# Nanobody edits at a strand-and-loop site on FliW

The site on the flagellar assembly factor FliW from Paenibacillaceae poses a problem of mixed chemistry. Its strands and loops present aliphatic and aromatic side chains beside several acidic ones, so a binder has to cover greasy surface without stranding polar groups away from water.

Target sequence: MITMLHDVTIQLQGSILGFEAHNEYRIDVIEENDQFANLQSIEDPNISFLVTSPFSFHEQYVFELEESIKSTLQVESQEEVAVLAIVTIHEKFMESTMNLLAPIVINTKSLIGRQIVLPPDSGYKTSEPLFAPISKESGE

Starting nanobody (VHH): QLQLVESGGGLVQAGGSLRLSCTASGSSKSMGWFRQGPGKEREFVAVIFVRSGGTYYVDSVKGRFTISRDNAKNTLYLQMNSLKSEDTAVYYCAAAVRGPLRFVYWGKGTRVTVSS

A model of the two together, with the target as the first chain:
């Protein structure tokens, strides 16, 4: 999923909170097996975000796209949709997080996307753990 | 088996600079620097993603430290400028092979002491 967006420029239309002046981003995939990419502002080389496919770390992550968002993104089928979560790498590395409350949703056909904010009752947080707690020793 | 060997540590006066090196015996998806100060847990400092060249730093070193890599030599660097006493630590080179943030290969560390 994320790999198909490598070296592609997407239009986020100022939707990233706090970065409303930045509309175009290039996606640079860091690892082909999934899981991480750099979301680089075209307008400002000093603005970038580390992003991940949240489904790789949170298997049951799920939400519905509102019809207004589907229309804005020109979504005709769910197979056109890619989801990214912004990653924050913490000084205590195993405490690093991903933002599941405000995913970036991209139509892979139109290359239009938006950061959206999920309803408060979704139960997701801006600082969800990126790494699962280590709870077993067997087999690692 | 990936082997990592650090060098370049030493004693330096506050405000000074050091450059750490780490030579790797093979390829990886990412390489990083971690550090362990006196009485503290090992902490993340910086990472570089080998394919993209993307870099990320802990806030306390942004603007002072630069991570880089020489692909031909399989060598990771950490340029440390404007050093502070709080930077005193053993610095560890780490590598992730299977996943870009799964650091399972570690060097033995090189000691950096910043005197005021």
């Amino acid at each position: 999923m994320i790999t198909m967006l490598h070296d592609v420029t997407i239009q986020l239309q100022g939707s990233i909170l706090g970065f409303e002046a930045h509309n175009e981003y290039r996606i640079d995939v860091i690892e082909e097996n999934d899981q991480f990419a750099n979301l680089q502002s075209i307008e400002d080389p000093n603005i970038s975000f580390l992003v991940t496919s949240p489904f790789s770390f949170h298997e049951q992550y799920v939400f519905e796209l509102e019809e207004s968002i589907k229309s804005t993104l020109q979504v005709e089928s769910q197979e056109e949709v890619a989801v990214l979560a912004i990653v924050t790498i913490h000084e205590k590395f195993m405490e690093s997080t991903m933002n599941l409350l405000a995913p970036i949703v991209i139509n892979t056909k139109s290359l239009i996307g938006r950061q959206i904010v999920l309803p408060p009752d979704s139960g997701y947080k801006t600082s969800e753990p990126l790494f699962a707690p280590i709870s077993k020793e067997s087999g690692e | 088996q990936l082997q990592l060997v650090e060098s370049g540590g030493g004693l330096v006066q506050a405000g000074g600079s050091l450059r750490l090196s780490c030579t790797a015996s093979g390829s990886s998806k990412s390489m990083g620097w971690f550090r362990q100060g006196p009485g503290k847990e090992r902490e993340f400092v910086a990472v570089i993603f080998v394919r993209s060249g993307g870099t990320y730093y802990v806030d306390s070193v942004k603007g002072r430290f630069t991570i880089s890599r020489d692909n031909a030599k399989n060598t990771l660097y950490l340029q440390m400028n404007s050093l502070k006493s709080e930077d005193t630590a053993v610095y560890y080179c780490a590598a992730a092979v299977r996943g870009p943030l799964r650091f399972v290969y570690w060097g033995k560390g090189t000691r950096v002491t910043v005197s005021s």

All structures and binding changes here are computational predictions, not experimental observations. Numbering is sequential along each chain and follows no antibody scheme. Each mutant is made from, and compared with, the best design so far, called the incumbent. Edited residues always belong to the binder.

## 1. Tyr56Leu + Arg98Ser

Tyr56 hydrogen-bonds to target Asn38 and rests against target Leu50, while Arg98 has no lasting contact. The mutant is a far poorer predicted binder, with no reliable placement on FliW. Losing the tyrosine is the likelier cause, though the edits are not separated.

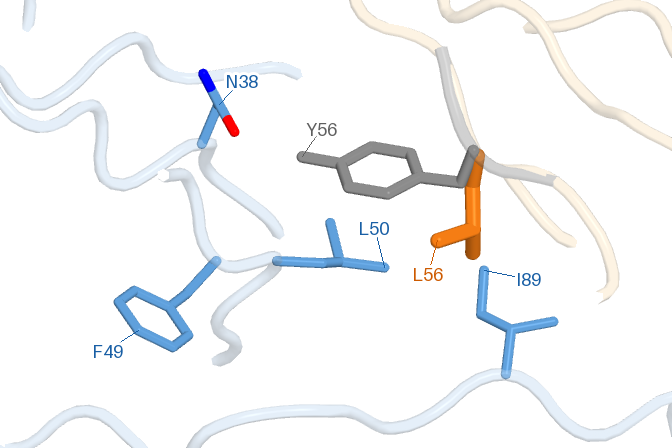
Tyr56Leu is overlaid on the incumbent's pose near target Asn38 and Leu50, with the old side chain gray, the new one orange and target residues blue. Each close-up shows one of several predicted models, with close polar atoms joined by dashes; the description keeps to bonds found in a majority of the models.

## 2. Lys29Tyr + Tyr56Phe

Lys29 forms a salt bridge with target Glu31, and Tyr56 bonds to target Asn38. The pair gives a much poorer predicted binder whose position is uncertain. A ring survives at 56, so the missing hydroxyl, the lost charge at 29, or both may be responsible.

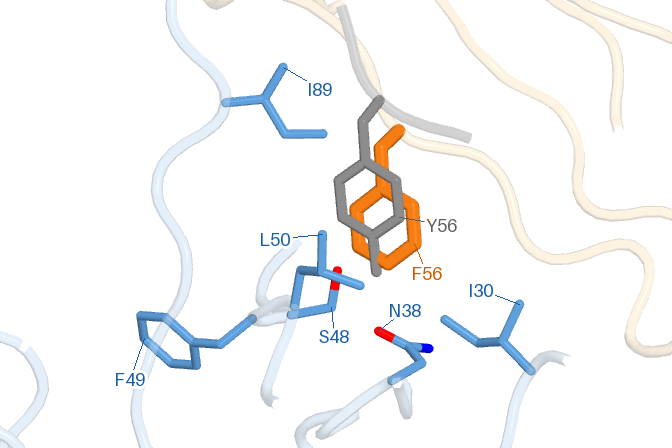
Tyr56Phe is shown with target Asn38, Leu50 and Ile89.

## 3. Gly99Gln + Leu101Gly

Gly99 has no steady partner, whereas Leu101 lies against target Phe36, Phe93 and Phe131. This is a far poorer predicted binder, lacking a dependable pose. Removing the leucine plausibly uncovers that aromatic cluster, and moving a glycine may also reshape the loop.

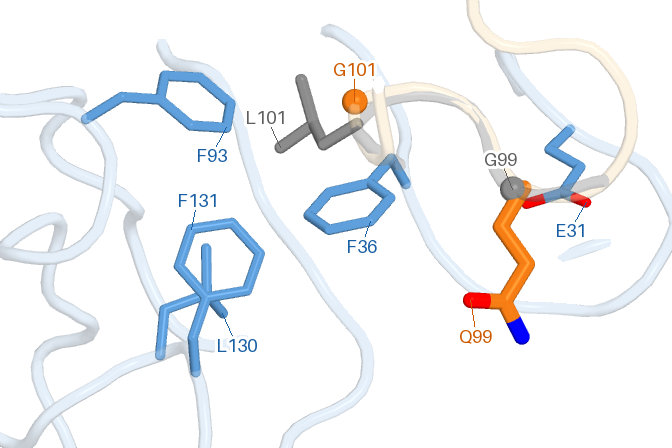
Gly99Gln + Leu101Gly is overlaid on the incumbent's pose beside target Phe36, Phe93 and Phe131.

## 4. Ser52Thr

Ser52 only grazes target Val29 and Ile30. With threonine, the design is a far better predicted binder and becomes the incumbent. Thr52 sits against target Asp28 and Ile30 and hydrogen-bonds to Asn38, while binder Tyr56 trades its Asn38 bond for one to the backbone of target Ile89. The added methyl group probably improves the fit and orients the hydroxyl.

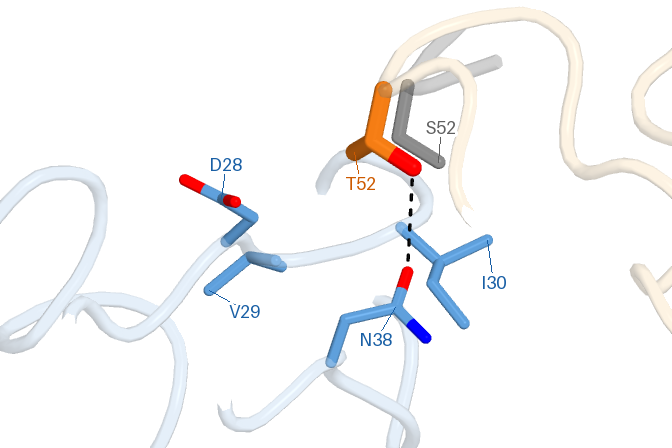
Ser52Thr appears among target Asp28, Val29, Ile30 and Asn38.

## 5. Pro100His + Leu101Trp

Pro100 touches target Ile30 and Asp34, and Leu101 meets target Phe36 and Phe93. A much poorer predicted binder results, and it cannot be placed with confidence. Tryptophan may be too bulky, or the loop may need proline's rigidity.

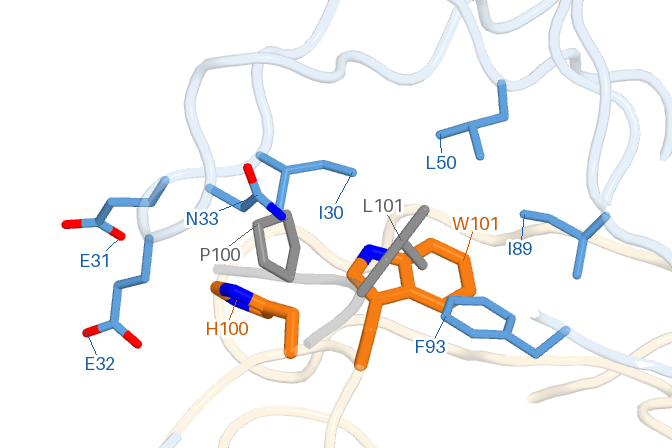
Pro100His + Leu101Trp is drawn with target Ile30, Ile89 and Phe93.

## 6. Phe49Ile + Arg51Lys

Binder Phe49 covers target Ile30 and Leu50. Arg51 contacts target His6 and Ile30 and bonds to the Val29 backbone. The mutant is a far poorer predicted binder with no settled pose. Both edits preserve chemical class, which suggests that the shape of the ring or the guanidinium group matters.

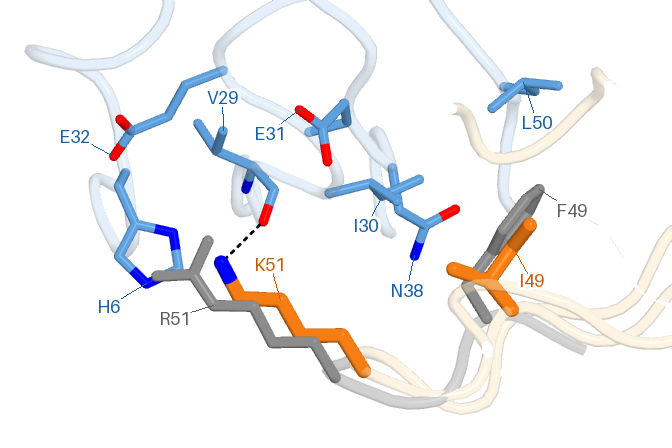
Phe49Ile + Arg51Lys is shown near target His6, Val29, Ile30 and Leu50.

## 7. Phe49Arg + Tyr56Asn

Both original rings touch target Leu50, with binder Phe49 also reaching target Ile30 and Tyr56 engaging target Ile89. Replacing them yields a much poorer predicted binder, its placement unresolved. Polar side chains are probably ill suited to covering this aliphatic patch.

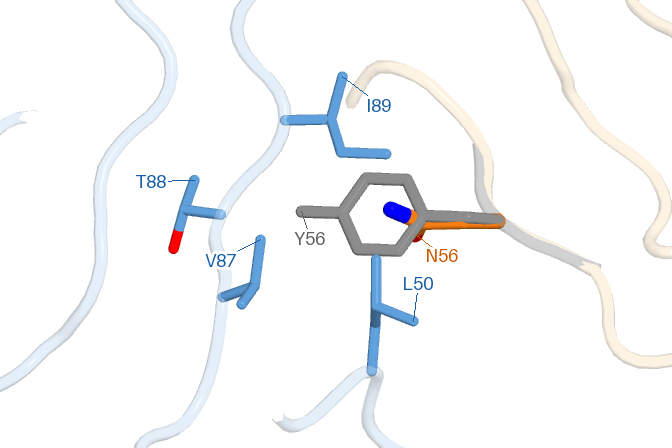
Tyr56Asn is overlaid on the incumbent's pose beside target Leu50, Thr88 and Ile89.

## 8. Lys29Val + Arg51Trp

Lys29 leans on target Glu31, and Arg51 spans target His6, Ile30 and the Val29 backbone. This mutant is a far poorer predicted binder, and no trustworthy pose emerges. Lost positive charge near an acidic loop could explain it, as could the indole's bulk.

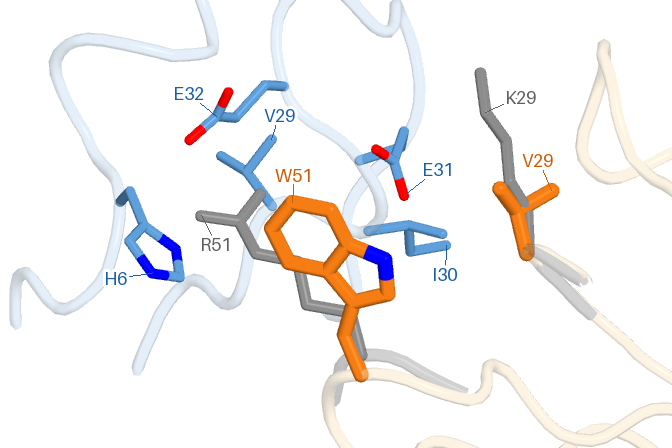
Lys29Val + Arg51Trp is overlaid on the incumbent's pose near target His6, Val29 and Glu31.

## 9. Gly54Phe + Val104Asp

Gly54 just brushes target Asn38, and Val104 makes no persistent contact. Together the edits give a better predicted binder, and both join Thr52 in the incumbent. Phe54 lies over target Asn38 and Leu50, while Asp104 finds no steady partner. The new ring is the likelier contributor, although neither edit is made alone.

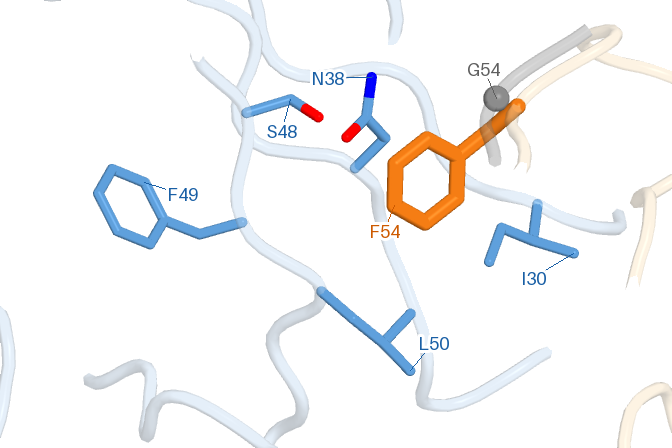
Gly54Phe appears with target Asn38, Ser48 and Leu50.

## 10. Phe54Asn

Phe54 contacts target Asn38 and Leu50. Asparagine makes the design a poorer predicted binder. Asn54 keeps only Asn38, and binder Tyr56 moves its hydrogen bond from the target's Ile89 backbone back to Asn38. A small amide seems unable to replace the ring's nonpolar face.

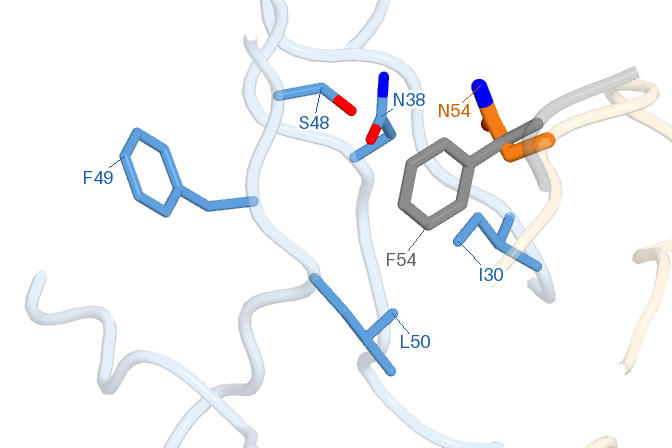
Phe54Asn is drawn beside target Asn38 and Leu50.

## 11. Tyr56Val + Leu101Thr

Tyr56 touches target Leu50, Thr88 and Ile89 and bonds to the Ile89 backbone. Leu101 nestles among target Phe36, Ile89, Phe93 and Phe131. The result is a far poorer predicted binder without a reliable pose. These shorter, beta-branched residues probably underfill one or both sites.

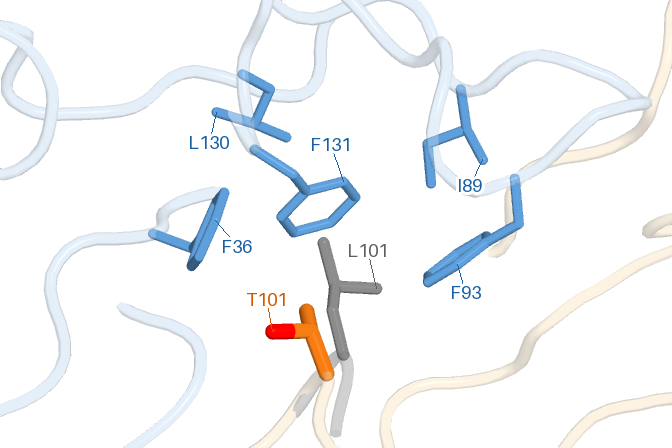
Leu101Thr is overlaid on the incumbent's pose among target Phe36, Ile89, Phe93 and Phe131.

## 12. Lys29Tyr + Arg51Asp

Lys29 and Arg51 both touch target Glu31, and Arg51 bonds to the target's Val29 backbone. Relative to the incumbent, this is a poorer predicted binder. Tyr29 still meets Glu31, but Asp51 has no stable contact. Aspartate cannot donate arginine's hydrogen bond and may be repelled by nearby acids.

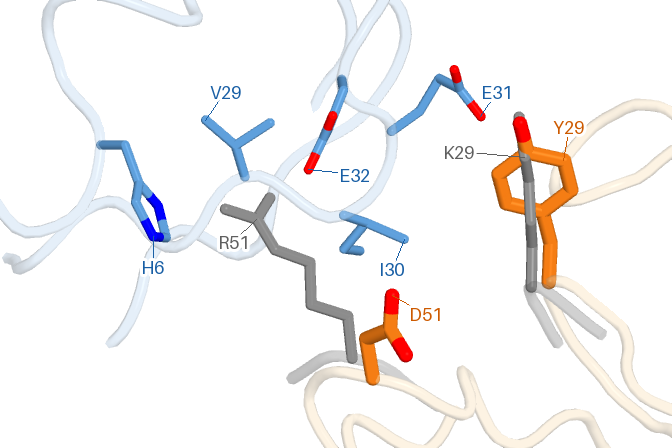
Lys29Tyr + Arg51Asp is shown with target Val29, Glu31 and Glu32.

## 13. Phe54Ile

Isoleucine replaces the ring lying across target Asn38 and Leu50. The mutant is a poorer predicted binder. Ile54 reaches only Asn38, and binder Phe49 also loses Leu50. Binder Tyr56 exchanges its Ile89 bond for bonds to target Asn38 and the Leu50 backbone. Hydrophobicity alone appears insufficient at 54.

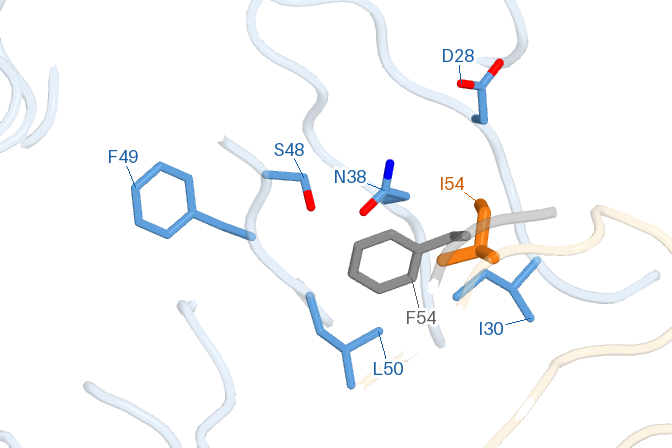
Phe54Ile appears near target Ile30, Asn38 and Leu50.

## 14. Leu101Ile

Leu101 contacts target Phe36, Ile89, Phe93 and Phe131. Its isomer gives a poorer predicted binder. Ile101 retains the phenylalanines but misses Ile89, suggesting that branching closer to the backbone fits this cluster less well.

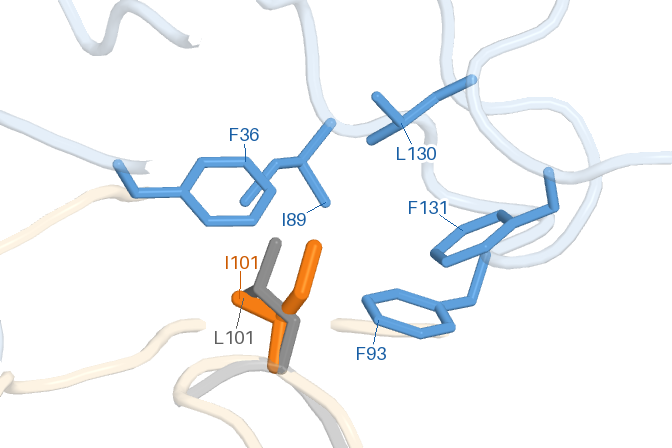
Leu101Ile is drawn among target Phe36, Ile89, Phe93 and Phe131.

## 15. Phe54Leu

Leucine takes the place of Phe54, which rests on target Asn38 and Leu50. The design is a far poorer predicted binder. Leu54 touches only Asn38, binder Phe49 loses Leu50, and binder Tyr56 again swaps its Ile89 bond for Asn38. A flat ring may support the neighboring aromatics in a way that branched chains cannot.

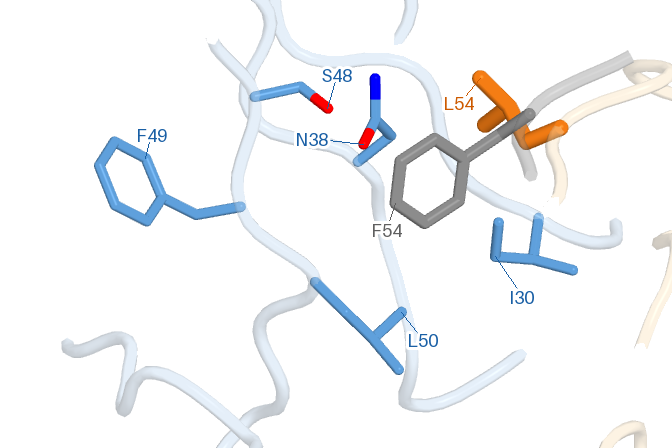
Phe54Leu is shown beside target Asn38 and Leu50.

## 16. Phe54Gln

This edit puts a flexible amide where Phe54 meets target Asn38 and Leu50. A much poorer predicted binder follows. Gln54 keeps Asn38 alone and binder Tyr56 loses its Ile89 bond, although binder Lys29 regains its salt bridge to target Glu31. Lost Leu50 coverage plausibly hurts all these Phe54 replacements, but the contacts do not explain why leucine and glutamine fare worst.

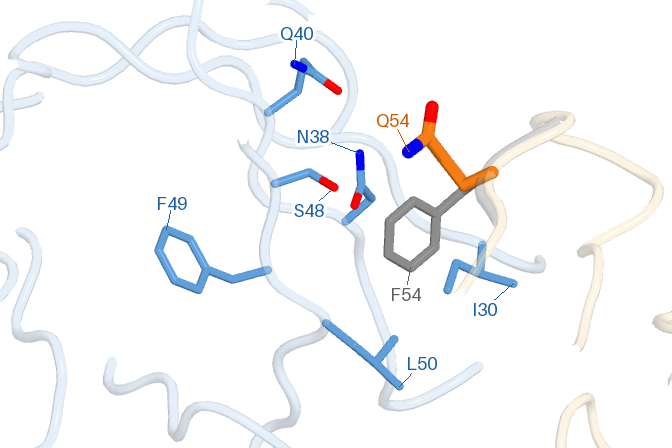
Phe54Gln appears with target Asn38, Gln40 and Leu50.

## 17. Lys29His + Arg51Thr

Both original residues contact target Glu31, with Arg51 also bonded to the target's Val29 backbone. The mutant is a far poorer predicted binder. His29 hydrogen-bonds to Glu31, but Thr51 merely skims target Ile30. The new bond apparently cannot offset the loss of reach and positive charge.

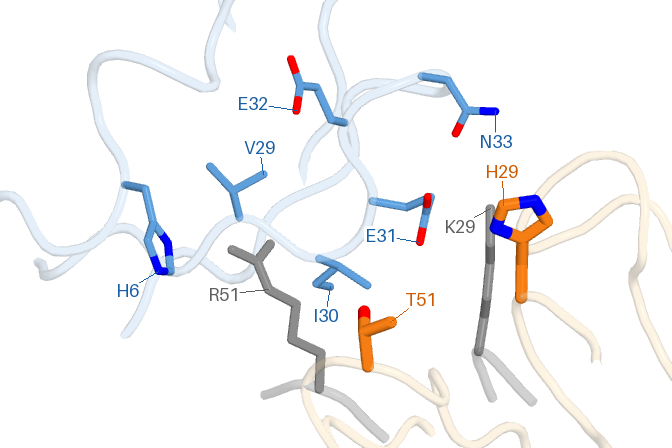
Lys29His + Arg51Thr is drawn near target Val29, Ile30 and Glu31.

## The best design and what FliW wants

The last incumbent, Ser52Thr + Gly54Phe + Val104Asp, is a far better predicted binder than the start and has a confidently modelled interface.

Final sequence: QLQLVESGGGLVQAGGSLRLSCTASGSSKSMGWFRQGPGKEREFVAVIFVRTGFTYYVDSVKGRFTISRDNAKNTLYLQMNSLKSEDTAVYYCAAAVRGPLRFDYWGKGTRVTVSS

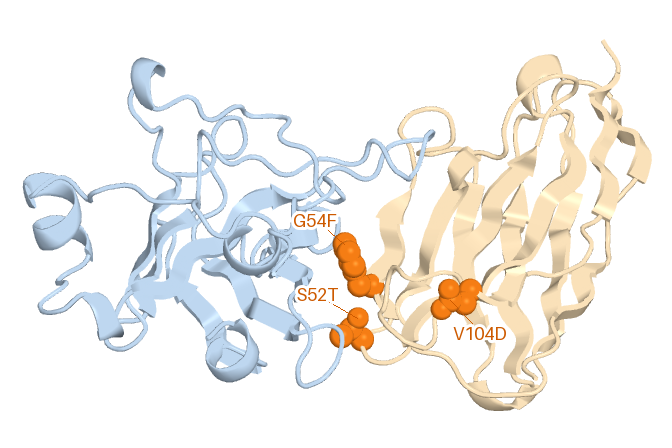
The whole final complex shows the target in pale blue and the binder in pale orange, with side chains that differ from the start as orange spheres.

The predictions favor aromatic binder residues around target Leu50: Phe49, Phe54 and Tyr56, the last bonded to the target's Ile89 backbone. They also favor threonine over serine at 52, against target Ile30, and leucine at 101, within the target's phenylalanine cluster. Single edits support the choices at 52, 54 and 101. Those at 49 and 56 rest on paired edits, as does the case for keeping binder Pro100 and the long, basic Lys29 and Arg51 beside target Glu31.

Binder Phe34, Phe44 and Phe103 surround target Phe93, and Phe44 makes a backbone hydrogen bond with target Glu91, but no edit tests these positions. The predictions disfavor aliphatic or amide side chains at 54, a change of size or branching at 101, and combinations that remove Arg51 or Tyr56. At this site they reward a close match of shape, beyond simply keeping a side chain's chemical class.